The target is a bacterial DUF523 domain-containing protein. The site considered here is formed almost entirely by loops and presents a mixture of charged, polar and hydrophobic side chains to the binder, an antibody Fv. All structures and changes in binding described here are computed, not measured.

Target sequence: MKILVSKCLLGENCRYCGDNCKNERVLALKARYTLVGVCPEQDGGLPTPRQPAERLGEKVIARDGRDVTREYEAGAQAALATALREGAAFAVLKAKSPSCGKGVIYDGSFTGAKVSGNGVTAQLLLDNGIPVYTEDEIENI

Starting Fv: VH: QVQLQESGAGLVKPSETLSLTCGVAGGSISDDNWSWIRQPPGKGLEWIGEINISRVTNYNPSLKSRVTISVDTSKSQFSLKLSSVTAADTAVYYCARAPAGYDLSLGFDYWGQGTLVTVSS VL: DIQMTQSPSILSASVGDRVTITCRASQSVFVFLAWYQQKPGKAPTLVIYDAKKLQSGVPSRFSGTESGTEFTLTISSLQPDDFATYYCQQYNVIPWTFGQGTKLEIK

Here is the predicted structure of the unmutated complex.
């Protein structure tokens, strides 16, 4: 059984600042599942490193004010295509990310303020019937 | 080779509006982020606010109700208005650039020379 | 707001000394930290950006480190031109905030 996983949780240096969020509890899922890594932000054409971004309504805005919605949407479509091609049963995505967050994300003010909502990729997967968990929800898997 | 120059009145009466302009030479004002930063005499630096490449303004919450930052691309200038000033607003005021782009850096790589504004009756 | 706390507030040193100034953030700022040098009556000038990257034109005796929420600025062999006040500044979350400054003065 295959599942989709944010590459940074697997230890890949694909986060906006060029680091990772390697998570041993996520890696332990290898005992139960085949892990298929994705990085929607890179797959949508964004470089690493890159300025951080936050969702603002329907848009995704980088810290310098650049509209990066198109790149985020392209990356979400690439992640969905991978999930469908691999037959992923569900996804484990990076919490609070403007692409991968589920339930809670930053609100577009770049102040640390949070809002209820999903990242672009997480929302697209949910809309297509693919369940999404974050690394903070591993006990629910 | 970006050069920044603050201009405006150096003396402002209490309760009036402080108004400054920053002239930008050697670059395109539309391509970067522009900030105002102040320093009371003998004290540290305080970020006032910015205007970014999409013309969105962000203000320090401590000042936000009194601050307006705007840009005039035809004159290659951006400006600061700070309303209802008191003696606590006496400071050297700097304009500064933070480069925009895919680079991580938002450090202020170019600064104006600064202008002292004194709030006094 | 993220508070940036510098230490020491005043540092006395001699030409040729190795000096280190520390800046601590009240929460994570990742690599989004700059160091500025300010001489009396002058605007600040950028020394280090992204925690460790040397700004163009700045001498190689300046360096920066990052470990968690602690950042350092080091001058490996102090020169007369280096006596100034140094500020750290985070640009991770708005408002952008500065440390209170470290005055580096001649012993």
């Amino acid at each position: 059984m295959k599942i989709l996983v944010s590459k940074c949780l697997l230890g890949e240096n694909c986060r906006y600042c060029g680091d990772n969020c390697k998570n041993e509890r996520v890696l332990a899922l290898k005992a139960r599942y085949t892990l298929v890594g994705v990085c929607p932000e890179q797959d949508g054409g964004l470089p690493t490193p890159r300025q951080p971004a936050e969702r603002l309504g329907e848009k995704v805005i980088a810290r310098d004010g650049r509209d990066v919605t198109r790149e985020y949407e392209a990356g979400a479509q690439a992640a969905l295509a991978t999930a469908l091609r691999e037959g992923a049963a569900f996804a484990v995505l990076k919490a609070k990310s403007p692409s991968c967050g589920k339930g809670v994300i930053y609100d577009g003010s770049f102040t640390g303020a949070k809002v209820s909502g999903n990242g672009v990729t997480a929302q697209l997967l949910l809309d297509n019937g693919i369940p999404v968990y974050t690394e903070d929800e591993i006990e629910n898997i | 080779q970006v050069q920044l120059q603050e201009s405006g009145a150096g003396l402002v009466k209490p309760s009036e509006t402080l108004s400054l302009t920053c002239g930008v030479a050697g670059g395109s004002i539309s391509d970067d982020n522009w900030s105002w930063i102040r320093q009371p005499p003998g004290k540290g630096l305080e970020w006032i606010g910015e205007i970014n490449i999409s013309r969105v303004t962000n203000y320090n919450p401590s000042l936000k109700s009194r601050v307006t930052i705007s840009v005039d691309t035809s004159k290659s200038q951006f400006s600061l208005k700070l309303s209802s000033v008191t003696a606590a607003d006496t400071a050297v005021y700097y304009c500064a650039r933070a480069p925009a782009g895919y680079d991580l850096s938002l450090g202020f790589d170019y600064w104006g020379q600064g202008t002292l504004v004194t709030v006094s009756s | 707001d993220i508070q940036m706390t510098q230490s020491p507030s005043i540092l006395s040193a001699s030409v040729g000394d190795r000096v280190t100034i520390t800046c601590r953030a009240s929460q994570s700022v990742f690599v989004f930290l700059a160091w500025y040098q300010q001489k009396p009556g002058k605007a600040p000038t950028l020394v280090i950006y992204d925690a460790k990257k040397l700004q163009s034109g700045v001498p190689s005796r300046f360096s920066g480190t990052e470990s968690g929420t602690e950042f350092t600025l080091t001058i490996s062999s102090l020169q007369p031109d280096d006596f100034a006040t140094y500020y750290c500044q985070q640009y991770n979350v708005i408002p952008w905030t500065f440390g209170q400054g470290t005055k580096l003065e001649i012993k």

Numbering runs sequentially along each chain. Binder residues are marked heavy or light, and each variant is built on the template, the best design up to that point.

Heavy D103L replaces a CDR-H3 aspartate whose backbone hydrogen-bonds to target Gln51. The mutation is a predicted downgrade to binding. Leucine cannot be placed reliably, but the position may prefer a small polar side chain.

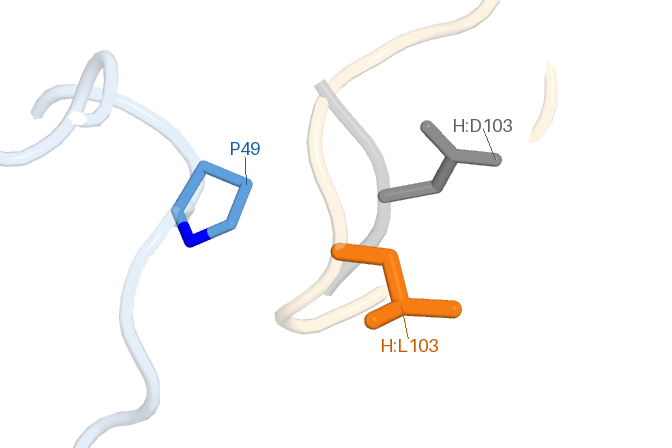
Heavy D103L near target Pro49, with the old side chain in gray, the new one in orange and the target in blue. Dashes in these pictures mark polar contacts in a single prediction; the text goes by what most predictions agree on, which may be fewer bonds.

Light V93N alters a CDR-L3 valine that rests against target Thr111. The variant's predicted affinity comes out behind the template's. Its geometry is uncertain, although a polar amide plausibly serves this contact less well than a hydrophobic group.

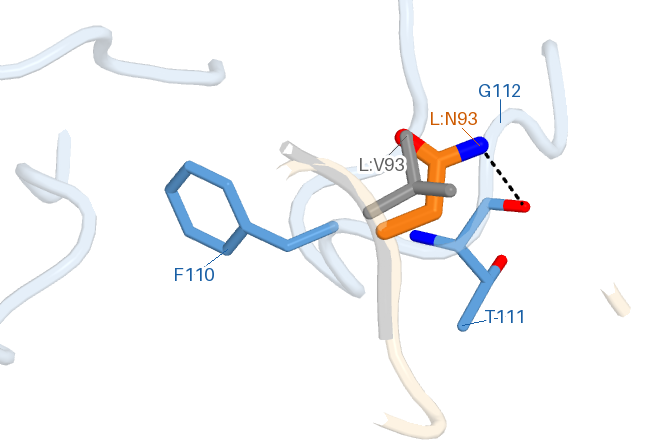
Light V93N beside target Phe110, Thr111 and Gly112.

Heavy N52F is combined with light F30M/I94L. Heavy Asn52 contacts target Asp64, while light Phe30 grazes target Arg15, Tyr16 and Asp19. Light Ile94 lies against target Phe110 and Thr111, sharing a backbone hydrogen bond with the former. Relative to the template, the combination weakens the modelled interaction. No dependable structure results, and the loss cannot be assigned to one mutation.

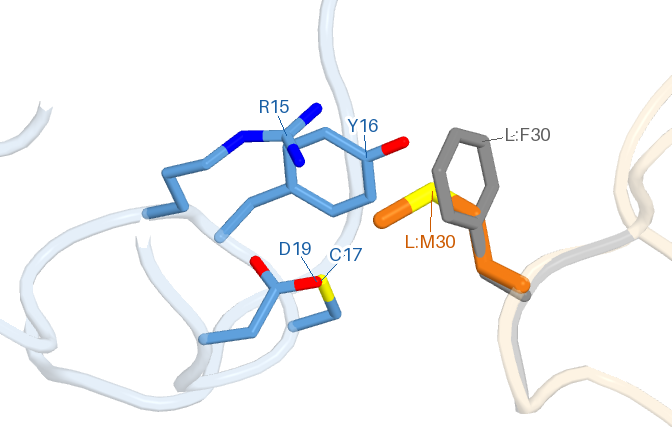
Light F30M, overlaid on the template's pose, near target Arg15, Tyr16 and Asp19.

Heavy Y102L removes a CDR-H3 ring that lies against target Leu46, Pro47 and Arg66. This is a downgrade to computed binding. The new contacts are unresolved, but leucine probably cannot cover the same surface, and it lacks tyrosine's hydroxyl.

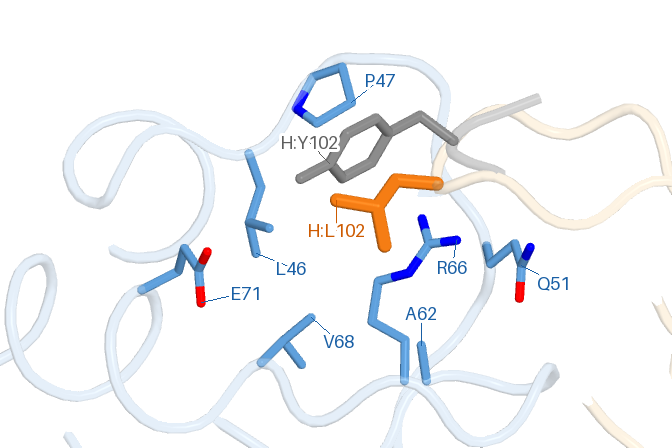
Heavy Y102L among target Leu46, Pro47, Arg66 and Glu71.

Heavy N52G strips away the CDR-H2 side chain that meets target Asp64. Set against the template, expected affinity falls behind. Without a trustworthy pose, lost contact and a more flexible loop both remain possible causes.

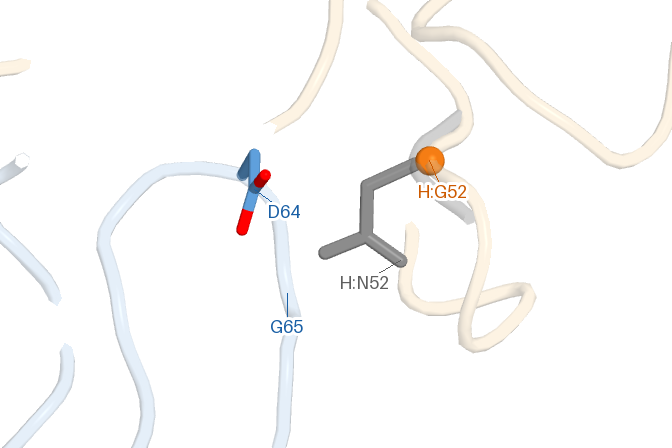
Heavy N52G, overlaid on the template's pose, beside target Asp64 and Gly65.

Heavy N33H changes a CDR-H1 asparagine that also touches target Asp64. The mutation makes the predicted interaction weaker than the template's. Histidine's placement is unclear, though its ring may be too bulky this close to the target loop.

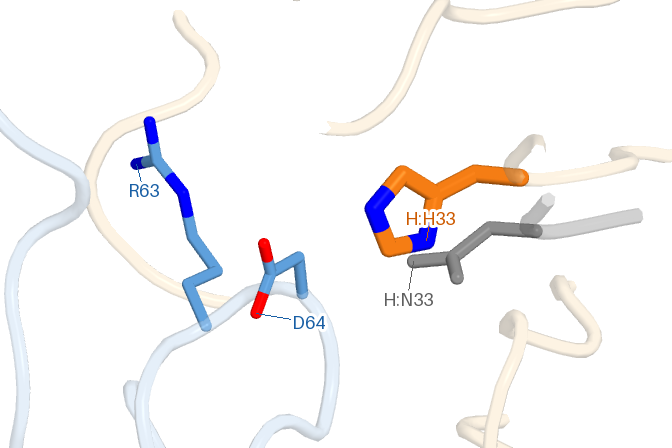
Heavy N33H next to target Arg63 and Asp64.

Light I94F exchanges the CDR-L3 isoleucine that contacts target Phe110 and Thr111 for an aromatic residue. It is a predicted upgrade to binding, and the variant becomes the template. Light Phe94 keeps the backbone hydrogen bond and packing with target Phe110 but no longer contacts Thr111. Light Val93 now reaches target Phe110 too, and heavy Asn33 gains a hydrogen bond to the backbone of target Asp64. Aromatic packing and these adjustments may together account for the gain.

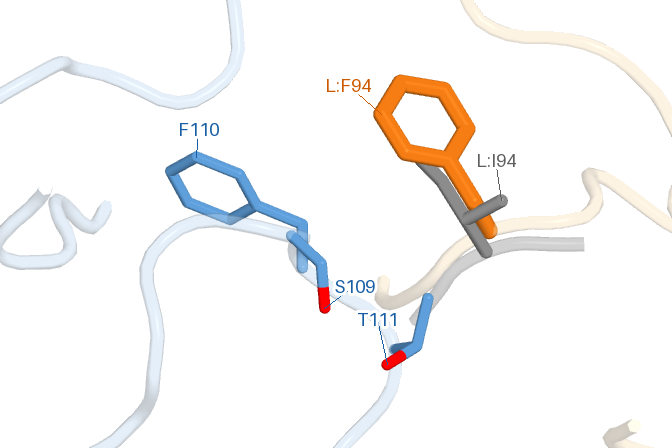
Light I94F alongside target Ser109, Phe110 and Thr111.

Light F32R replaces a CDR-L1 ring nestled against target Tyr16, Pro52 and Arg63. Computed affinity comes out far behind that of the template. No reliable arrangement emerges, but the mutation likely sacrifices ring packing while bringing a positive charge close to target Arg63.

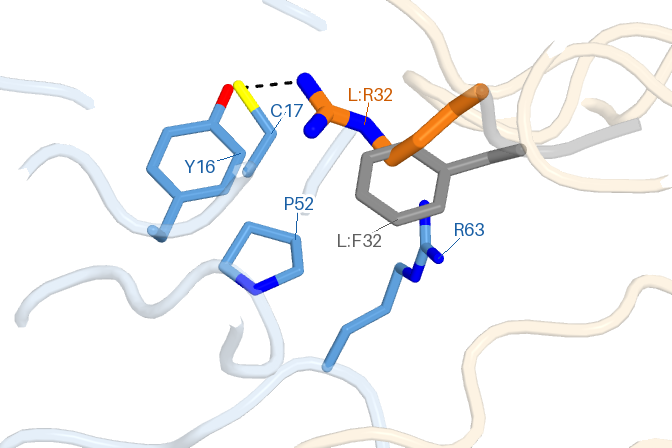
Light F32R amid target Tyr16, Pro52 and Arg63.

Heavy L104W accompanies light F32H/N92Q. Heavy Leu104 contacts target Pro49 and Arg50, and its backbone hydrogen-bonds to target Arg63. Light Phe32 sits against target Tyr16, Pro52 and Arg63, and light Asn92 just brushes that arginine. Relative to the template, the modelled interaction is much weaker. The structure is uncertain. Crowding by tryptophan or loss of the phenyl ring could contribute, but the effects are not separable.

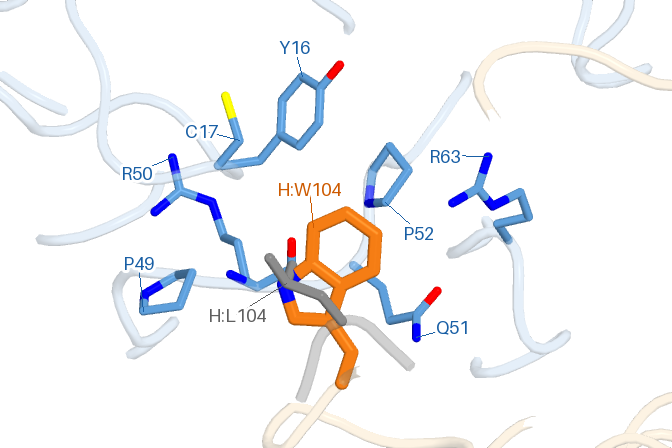
Heavy L104W near target Pro49, Arg50 and Arg63.

Light Y91I changes a CDR-L3 residue that hydrogen-bonds to target Arg63 through its backbone. The result is an expected downgrade to binding. Isoleucine retains that bond, so the contacts do not explain the loss.

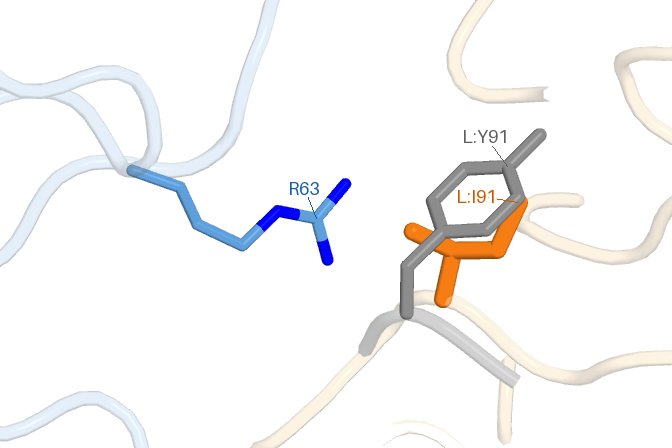
Light Y91I beside target Arg63.

Light V93L lengthens the valine that now touches target Phe110 and Thr111. Predicted affinity comes out ahead of the template's, and the mutation is carried forward. Leucine keeps both contacts and extends to target Gly112, while heavy Ile53 gains contact with target Gly65. Taken with the asparagine result, this suggests that the loop rewards greater hydrophobic coverage.

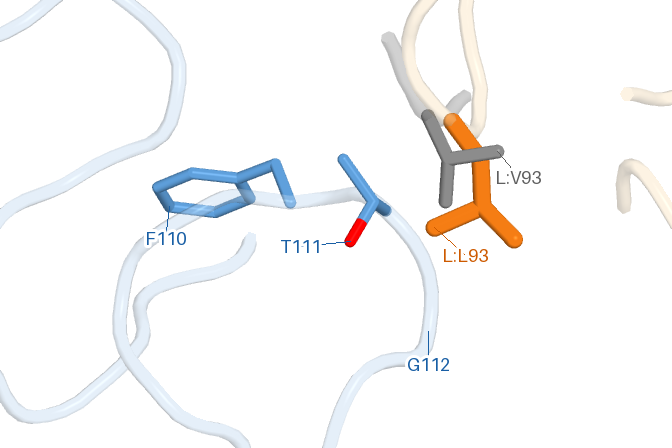
Light V93L with target Phe110, Thr111 and Gly112.

Heavy A100G deletes a CDR-H3 methyl group that rests on target Asp64. The computed interaction becomes weaker than the template's. Glycine scarcely reaches the aspartate. Although heavy Ser54 gains packing against target Gly65, heavy Asn33 loses its hydrogen bond and light Leu93 loses contact with target Gly112. The methyl group may therefore help seat the wider interface.

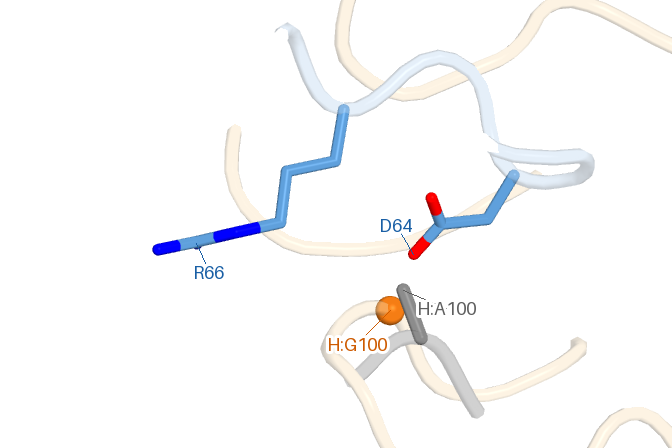
Heavy A100G near target Asp64 and Arg66.

Heavy D103T is combined with light F30D/W96Y. In the template, the backbone of heavy Asp103 bonds to target Gln51, light Phe30 skims target Arg15 and Tyr16, and light Trp96 leans on target Arg63. The set is a predicted upgrade to binding, and all three mutations enter the template. Light Asp30 packs against and hydrogen-bonds to target Tyr16, despite the nearby like charge of target Asp19. Heavy Thr103 only grazes target Pro49 and Gln51, as light Tyr96 does target Arg63. The new hydrogen bond is a plausible contributor, but no variant isolates it.

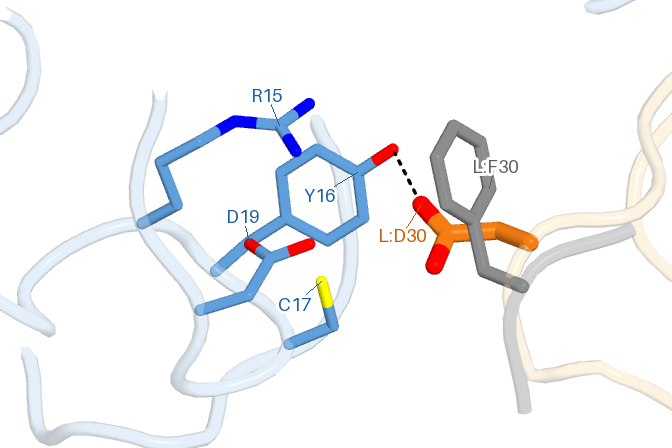
Light F30D among target Arg15, Tyr16 and Asp19.

Heavy N33Y/N52S/G101R alters three residues around target Asp64. Heavy Asn33 hydrogen-bonds to its backbone, heavy Asn52 touches it and target Gly65, and the backbone of heavy Gly101 bonds to it and target Gln51. Set against the template, modelled affinity comes out far behind. The new side chains cannot be located with confidence. Tyrosine and arginine may overcrowd this region, though individual contributions are unknown.

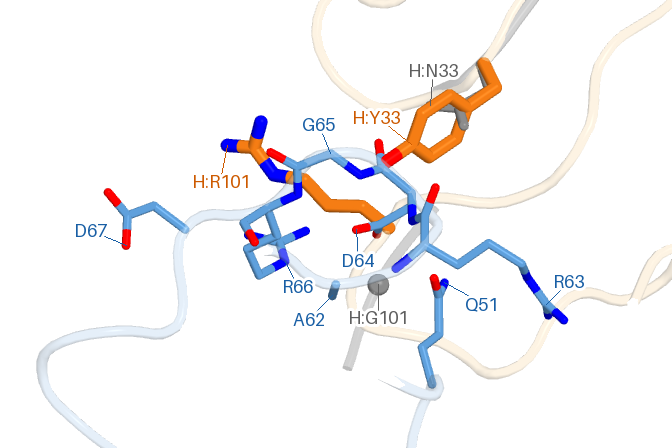
Heavy G101R and N33Y, overlaid on the template's pose, around target Gln51, Asp64 and Arg66.

Heavy T103D restores aspartate where threonine lightly touches target Pro49 and Gln51. The predicted interaction is neither stronger nor weaker, so the template keeps threonine. Aspartate settles against target Pro49. Either small polar residue appears adequate, which suggests that the earlier gain stems from one or both of the accompanying light-chain mutations.

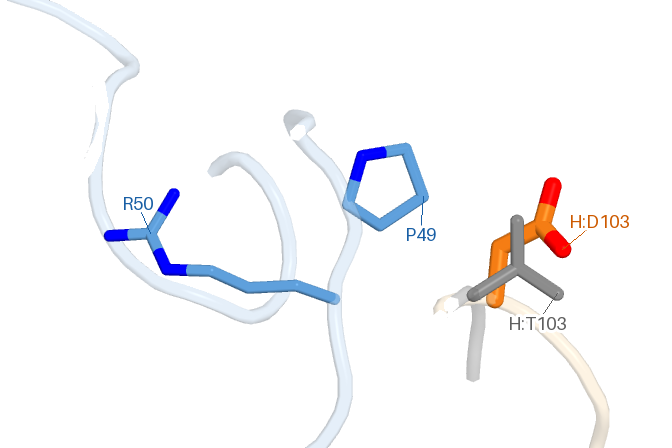
Heavy T103D beside target Pro49 and Arg50.

Heavy I53W enlarges a CDR-H2 residue lying along target Asp64, Gly65 and Arg66. It is a large downgrade to computed binding. Tryptophan loses contact with target Gly65 but keeps the others and hydrogen-bonds to the backbone of target Asp64, while light Asp30 gains a salt bridge with target Arg15. These contacts do not explain so large a loss, although accommodating the bulky ring may impose strain.

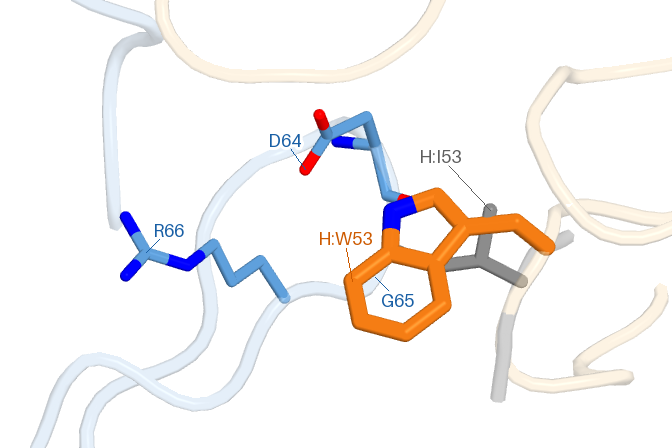
Heavy I53W against target Asp64, Gly65 and Arg66.

The best design overall carries heavy D103T and light F30D/V93L/I94F/W96Y. It is predicted to bind far better than the starting Fv, and its interface is modelled with moderate confidence.

Final Fv: VH: QVQLQESGAGLVKPSETLSLTCGVAGGSISDDNWSWIRQPPGKGLEWIGEINISRVTNYNPSLKSRVTISVDTSKSQFSLKLSSVTAADTAVYYCARAPAGYTLSLGFDYWGQGTLVTVSS VL: DIQMTQSPSILSASVGDRVTITCRASQSVDVFLAWYQQKPGKAPTLVIYDAKKLQSGVPSRFSGTESGTEFTLTISSLQPDDFATYYCQQYNLFPYTFGQGTKLEIK

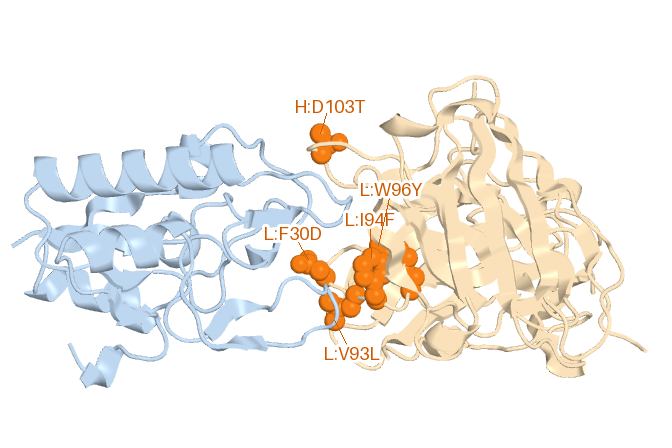
The final complex, with the target in pale blue, the binder in pale orange and side chains that differ from the start as orange spheres.

Against this target, the predictions favor compact heavy-chain residues around target Asp64 and Gly65, namely Asn33, Asn52, Ile53 and Ala100, with Ser54 and the Gly101 backbone supplying hydrogen bonds. They favor aromatic rings at heavy 102, against target Leu46, Pro47 and Arg66, and at light 32, against target Tyr16, Pro52 and Arg63. The target loop from Phe110 to Gly112 is best served by hydrophobic residues, leucine at light 93 and phenylalanine at light 94. Tyrosine is preferred to isoleucine at light 91, and heavy 103 accepts a small polar residue. Light Asp30 and Tyr96 are supported only in combination. The predictions argue against adding bulk or removing side chains around target Asp64, placing a positive charge at light 32, and making light 93 polar.